Scientist: The target is Killer protein from Alphaproteobacteria: MIKSFRDKRTAALAEGTAPKGVSTDIARRAVVKLFLIDTATRIEDLRVPPGNELEKLKGDRAGQHSIRVNRQWRICFVWRDGDAYETELVDYHS

The starting minibinder has 87 residues: QERLSFKEILRMIRRKIRKPPDEDARRRIHKFIIYFLELELEGESESGKKHLFSKSLLERLLVILEELMSGGSFEEFMREFEKKKKQ

Predicted complex (target, then binder):
């Protein structure tokens, strides 16, 4: 389950408030993706649905995982002992 | 039966999602949330703020989550949810 957020924007999203610069449709989809993370007890749970495109990240985000919201947006988080920390809605545009 | 705020309802939903009574309930909830991703949803304004979901939708979601946690048939529940979507 989600134990912490990296920024206030993502925390507000989890409270059902659309962030600035994110369309309502994408924000709704992102909140439902946060619900999926809340149901998960193992990282493998997030391979379903396959559209999550679960990925272990490298480089500047080494130690993080991400799931896809759409072609532009992903949710990144640190997975530790069955929980997600520093959960963040991230713009992968460009 | 009191009026709950949008945020209170959403927090109750997240609590139910995070603490299913068993693994079978967790799997049913996970499957329903995947289905929920496919739905056309609407928001509402409250005190000048836009919310991503209507309160009535979130209230219905609470009822659904309680049923899924008590061992209801996923397929039967999905049919009932679809019938009530337009209402």
């Amino acid at each position: 389950m989600i134990k912490s957020f990296r920024d206030k924007r993502t925390a507000a999203l989890a409270e059902g408030t659309a962030p600035k610069g994110v369309s309502t449709d994408i924000a709704r989809r992102a909140v439902v993706k946060l619900f999926l993370i809340d149901t998960a007890t193992r990282i493998e749970d997030l391979r379903v649905p396959p559209g999550n495109e679960l990925e272990k990240l490298k480089g500047d985000r080494a130690g993080q995982h991400s799931i896809r919201v759409n072609r532009q947006w992903r949710i990144c988080f640190v997975w530790r002992d069955g929980d997600a920390y520093e959960t963040e809605l991230v713009d992968y545009h460009s | 039966q009191e009026r709950l705020s949008f945020k209170e309802i959403l927090r109750m939903i997240r609590r139910k999602i995070r603490k299913p009574p068993d693994e079978d309930a967790r799997r049913r909830i996970h499957k329903f949330i995947i289905y929920f991703l496919e739905l056309e949803l609407e928001g509402e304004s409250e005190s000048g703020k836009k919310h991503l979901f209507s309160k009535s939708l979130l209230e219905r979601l609470l009822v659904i989550l309680e049923e899924l946690m008590s061992g209801g048939s996923f397929e039967e529940f999905m049919r009932e949810f679809e019938k009530k979507k337009k209402q």

Where do they meet?

Colleague: The binder's first two helices and a loop cover a largely helical surface. The target offers nonpolar Val31, Val32, Phe35, Leu36, Val48 and Pro49, along with charged Arg28, Asp38 and Asp45. All structures and effects here are a model's predictions, plausible but unconfirmed by measurement.

Scientist: Each trial is compared with the reference, the best design so far. What does the substitution L10K do?

Colleague: Leu10, in the binder's first helix, rests against target Glu15 and Phe35. Lysine is predicted to weaken binding greatly. No reliable pose emerges, probably because burying a charge beside Phe35 is costly.

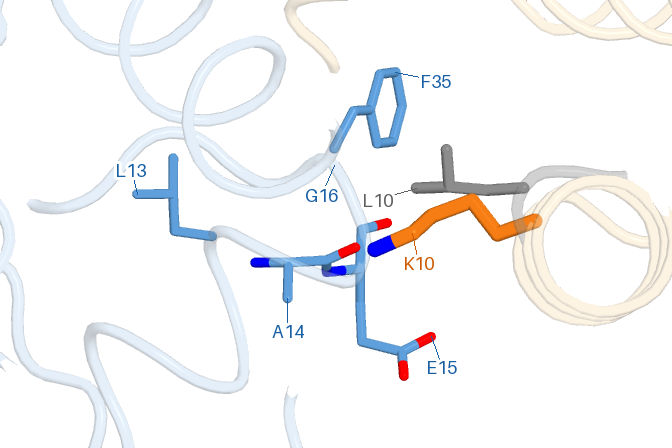
L10K near target Glu15 and Phe35, with the old side chain gray, the new one orange and target residues blue. Dashes in these pictures mark polar contacts in a single prediction; only those that persist from model to model count as bonds in the text.

Scientist: And R18H, further along that helix?

Colleague: Arg18 touches target Met1, hydrogen-bonds to the Ile2 backbone and forms a salt bridge with Asp38. Predicted affinity is lower with histidine. Only the Met1 contact survives, suggesting that a shorter, mostly neutral side chain cannot supply those polar links.

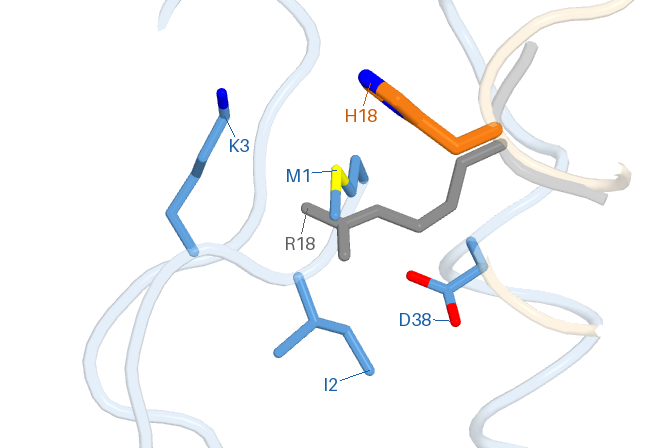
R18H near target Met1, Ile2 and Asp38.

Scientist: What about I17R, next door?

Colleague: Ile17 lies against target Phe35, Asp38 and Thr39. Arginine brings a large predicted loss, and the binder cannot be placed with confidence. Despite the nearby acid, this spot seems to need nonpolar packing.

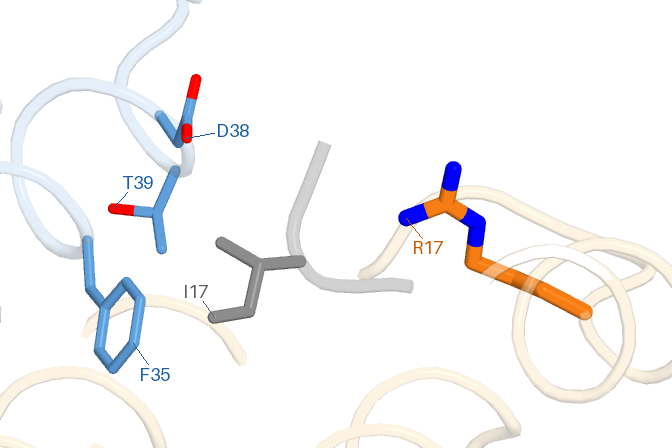
I17R near target Phe35, Asp38 and Thr39.

Scientist: And I17V?

Colleague: Trimming that same isoleucine leaves predicted affinity about level, so Ile17 stays. Valine no longer reaches target Asp38 but keeps Phe35 and Thr39, which apparently suffices.

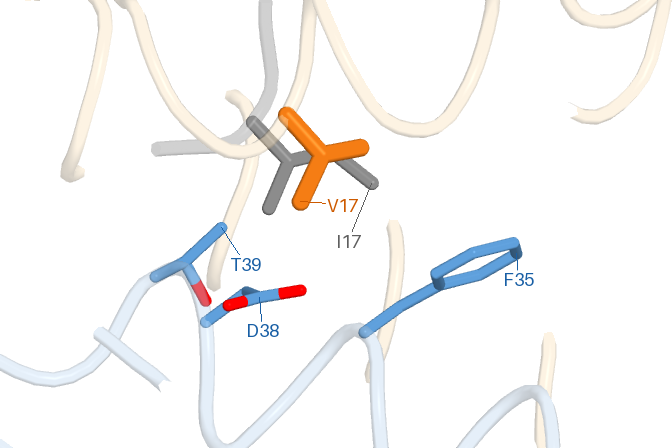
I17V beside target Phe35, Asp38 and Thr39.

Scientist: How does L41F fare in the second helix?

Colleague: Leu41 hydrogen-bonds through its backbone to target Arg28. Predicted binding is essentially unchanged. Phenylalanine keeps that bond, which needs no particular side chain, and adds packing against Arg28 without evident benefit.

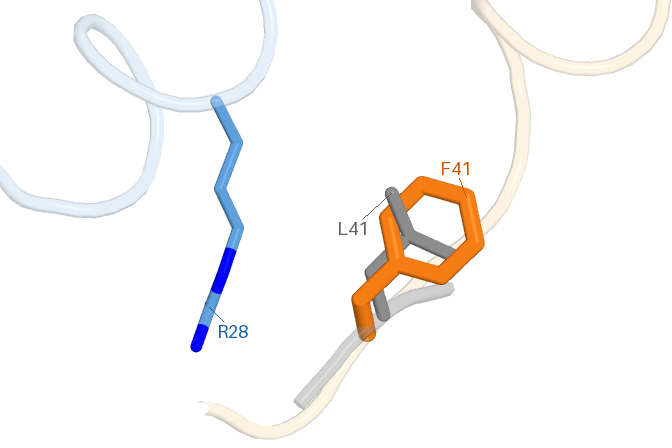
L41F beside target Arg28.

Scientist: What happens with S5T?

Colleague: Binder Ser5 sits in a loop with no lasting target contact. There is no clear predicted gain or loss, presumably because threonine also stays off the target.

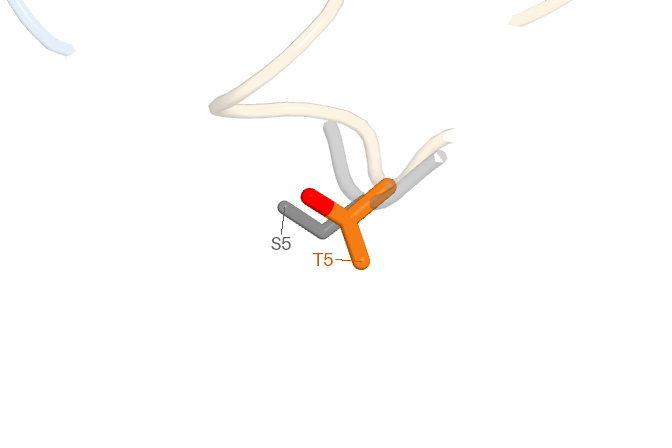
S5T, with no target residue close enough to show.

Scientist: And F36W?

Colleague: Phe36, in the binder's second helix, touches target Val32. Predicted affinity holds steady. Tryptophan also reaches target Phe35, but binder His30 and Leu52 lose hydrogen bonds to the target backbone, so the changes may cancel.

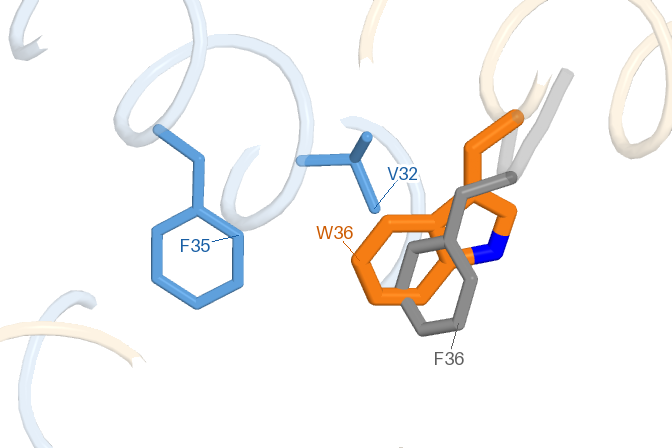
F36W near target Val32 and Phe35.

Scientist: What does I13Y do?

Colleague: Ile13, in the first helix, only grazes target Phe35. Tyrosine is predicted to diminish binding. It does settle against Phe35, but binder Leu52 loses its backbone bond to target Gly16 and its contact with Thr17. The extra bulk may shift the binder, though those losses also accompany the neutral I17V and F36W, so they cannot be the whole explanation.

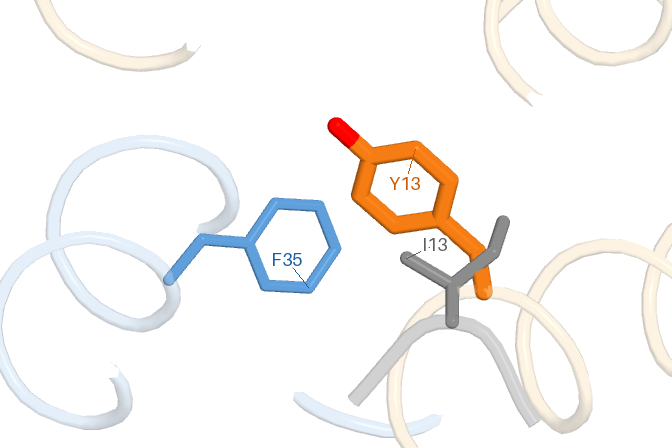
I13Y beside target Phe35.

Scientist: How about R11Q, in the same helix?

Colleague: Arg11 has no persistent partner on the target, and glutamine makes little difference to predicted binding. It finds no partner either, although binder Lys7 now touches target Glu15. The starting design is still the reference.

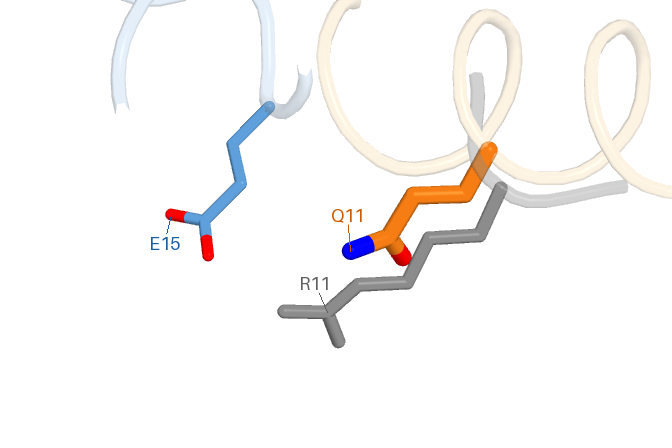
R11Q near target Glu15.

Scientist: What comes of E44D?

Colleague: Glu44, in the loop after the second helix, makes no stable target contact. Aspartate is predicted to boost binding, and this design becomes the reference. The Asp44 backbone hydrogen-bonds to target Arg28, while binder His30 gains a bond to the backbone of target Asp45. Since the charge is unchanged, the shorter side chain may help by letting the loop settle differently.

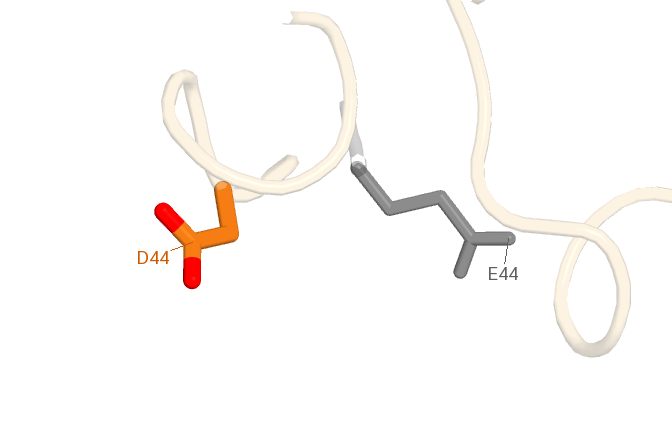
E44D, with no target residue close enough to show.

Scientist: And K50I, also in that loop?

Colleague: Lys50 has no regular contact with the target. Predicted affinity is far lower with isoleucine, and no dependable pose remains. The contacts don't explain this; a branched, nonpolar residue might disturb the loop's shape.

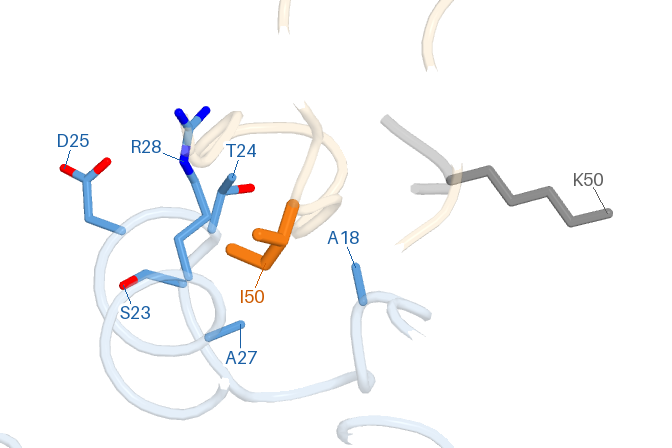
K50I near target Thr24, Asp25, Ala27 and Arg28.

Scientist: What about D44L?

Colleague: This replaces the aspartate whose backbone bonds to target Arg28. The result is a predicted loss, so Asp44 stays. Leucine, like the original glutamate, fails to hold the target, suggesting that the loop prefers a side chain both short and polar here.

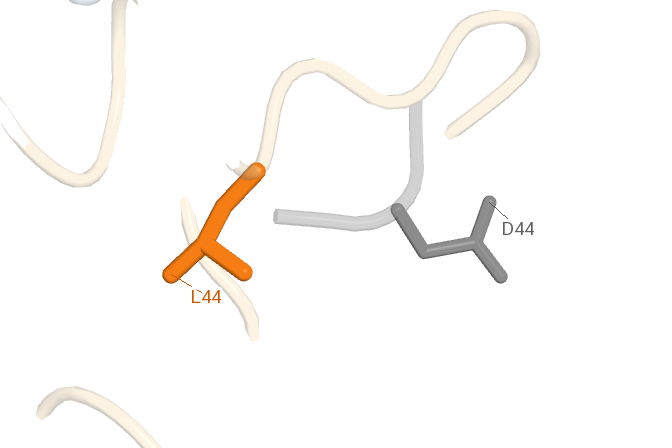
D44L, with no target residue close enough to show.

Scientist: Back in the second helix, what does I34F do?

Colleague: Ile34 sits against target Val48 and Pro49. Phenylalanine is predicted to weaken binding. It keeps only Pro49, and binder Asp44 loses its bond to target Arg28. The ring is probably too bulky for the helix to seat as before.

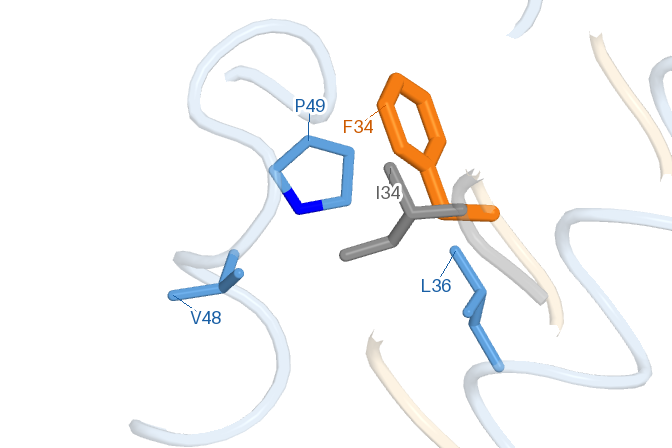
I34F near target Leu36, Val48 and Pro49.

Scientist: And I34A?

Colleague: Replacing that isoleucine with alanine gives a predicted gain, so Ala34 joins Asp44 in the reference. Alanine still touches target Val48 and Pro49, binder Tyr35 now reaches both, and binder His30 leans on Val48. A small side chain likely lets its neighbors approach this target loop, which also fits the phenylalanine result.

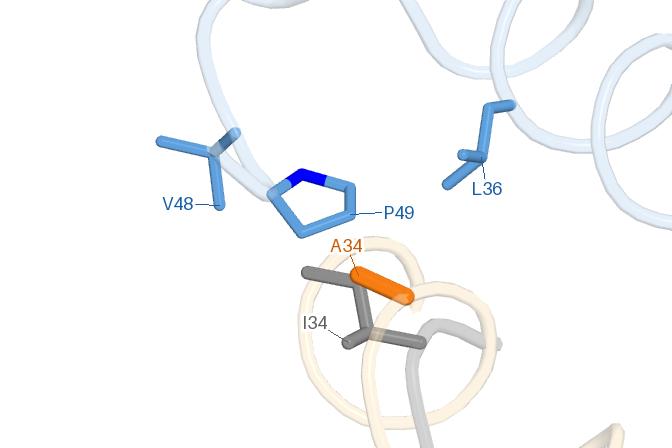
I34A near target Leu36, Val48 and Pro49.

Scientist: What about E59K, in the third helix?

Colleague: Glu59 does not engage the target consistently. Reversing its charge leaves predicted affinity much the same, probably because lysine remains outside the interface too.

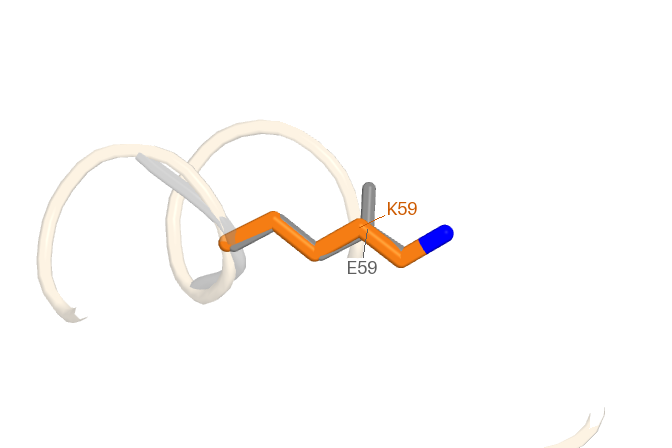
E59K, with no target residue close enough to show.

Scientist: How does F53I turn out?

Colleague: Binder Phe53 reaches from its loop to target Arg28 and Val31. Isoleucine is predicted to diminish binding sharply. It holds neither partner, and farther away binder Arg26 moves from target Thr39 to Thr41, close to the like charge of Arg42. The broad aromatic ring may anchor the loop in a way isoleucine cannot.

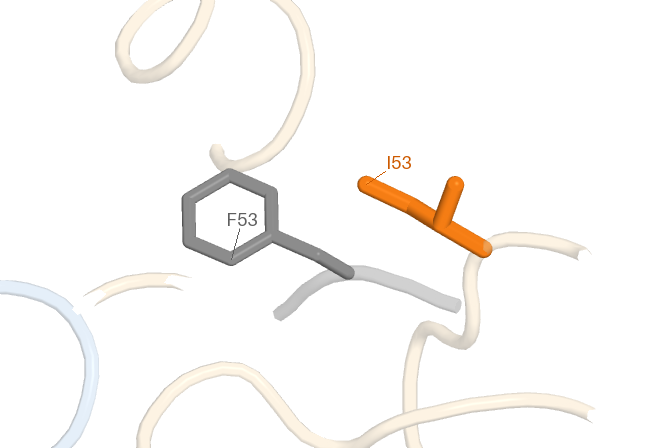
F53I, with no target residue close enough to show.

Scientist: And L37M?

Colleague: Leu37, in the second helix, meets target Val32 and Phe35 in the reference. Predicted binding is about equal with methionine, so leucine stays. Both contacts persist, suggesting that either nonpolar chain fills the space.

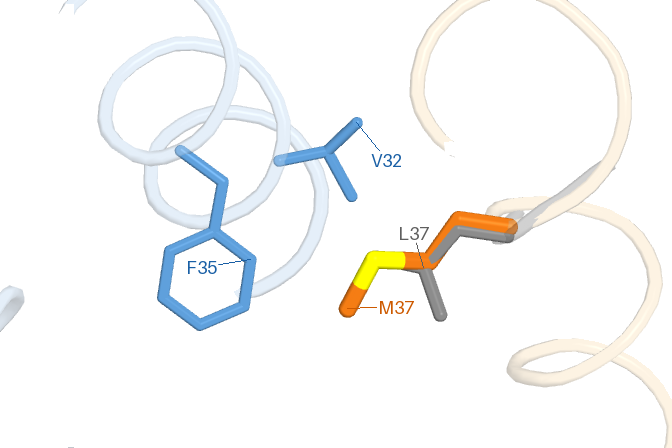
L37M near target Val32 and Phe35.

Scientist: Which design is best overall?

Colleague: The one carrying E44D and I34A, with higher predicted affinity than the start and a confidently modelled interface: QERLSFKEILRMIRRKIRKPPDEDARRRIHKFIAYFLELELEGDSESGKKHLFSKSLLERLLVILEELMSGGSFEEFMREFEKKKKQ

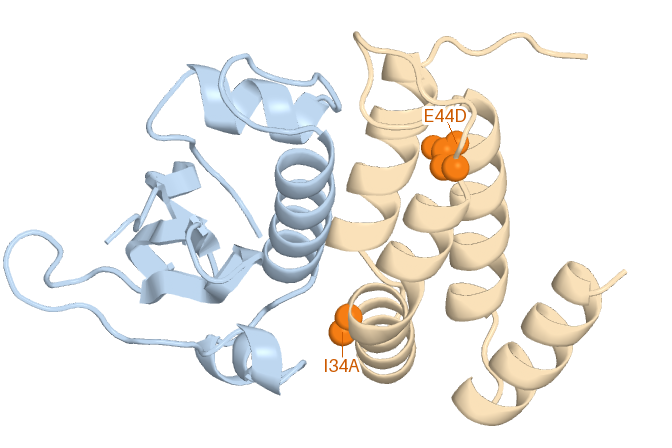
The final complex, with the target pale blue, the binder pale orange and the side chains changed by E44D and I34A as orange spheres.

Scientist: So what does this target want from a binder?

Colleague: The predictions favor nonpolar side chains around target Phe35, supplied by binder Leu10, Ile17, Ile33 and Leu37, with valine tolerated at 17 and methionine at 37. Facing target Val48 and Pro49, they favor a small residue at binder position 34.

Polar links surround that core. Binder Arg14 and Arg18 pair with target Asp38, binder Arg26 pairs with target Asp45, and binder His30 hydrogen-bonds to target Thr39, though of these only Arg18 is tested by substitution. In the binder's loop, Leu52 lies along target Gly16 to Ala18, and aromatic Phe53 covers target Arg28 and Val31. A short acid suits position 44: in the final model, binder Asp44 forms a salt bridge with that arginine, and binder Ser47 hydrogen-bonds to it.

The predictions argue against positive charge at binder positions 10 and 17, large rings at 13 and 34, histidine at 18, isoleucine at 53, and branched nonpolar residues at 44 and 50. They also advise care with loop residues that appear not to touch the target.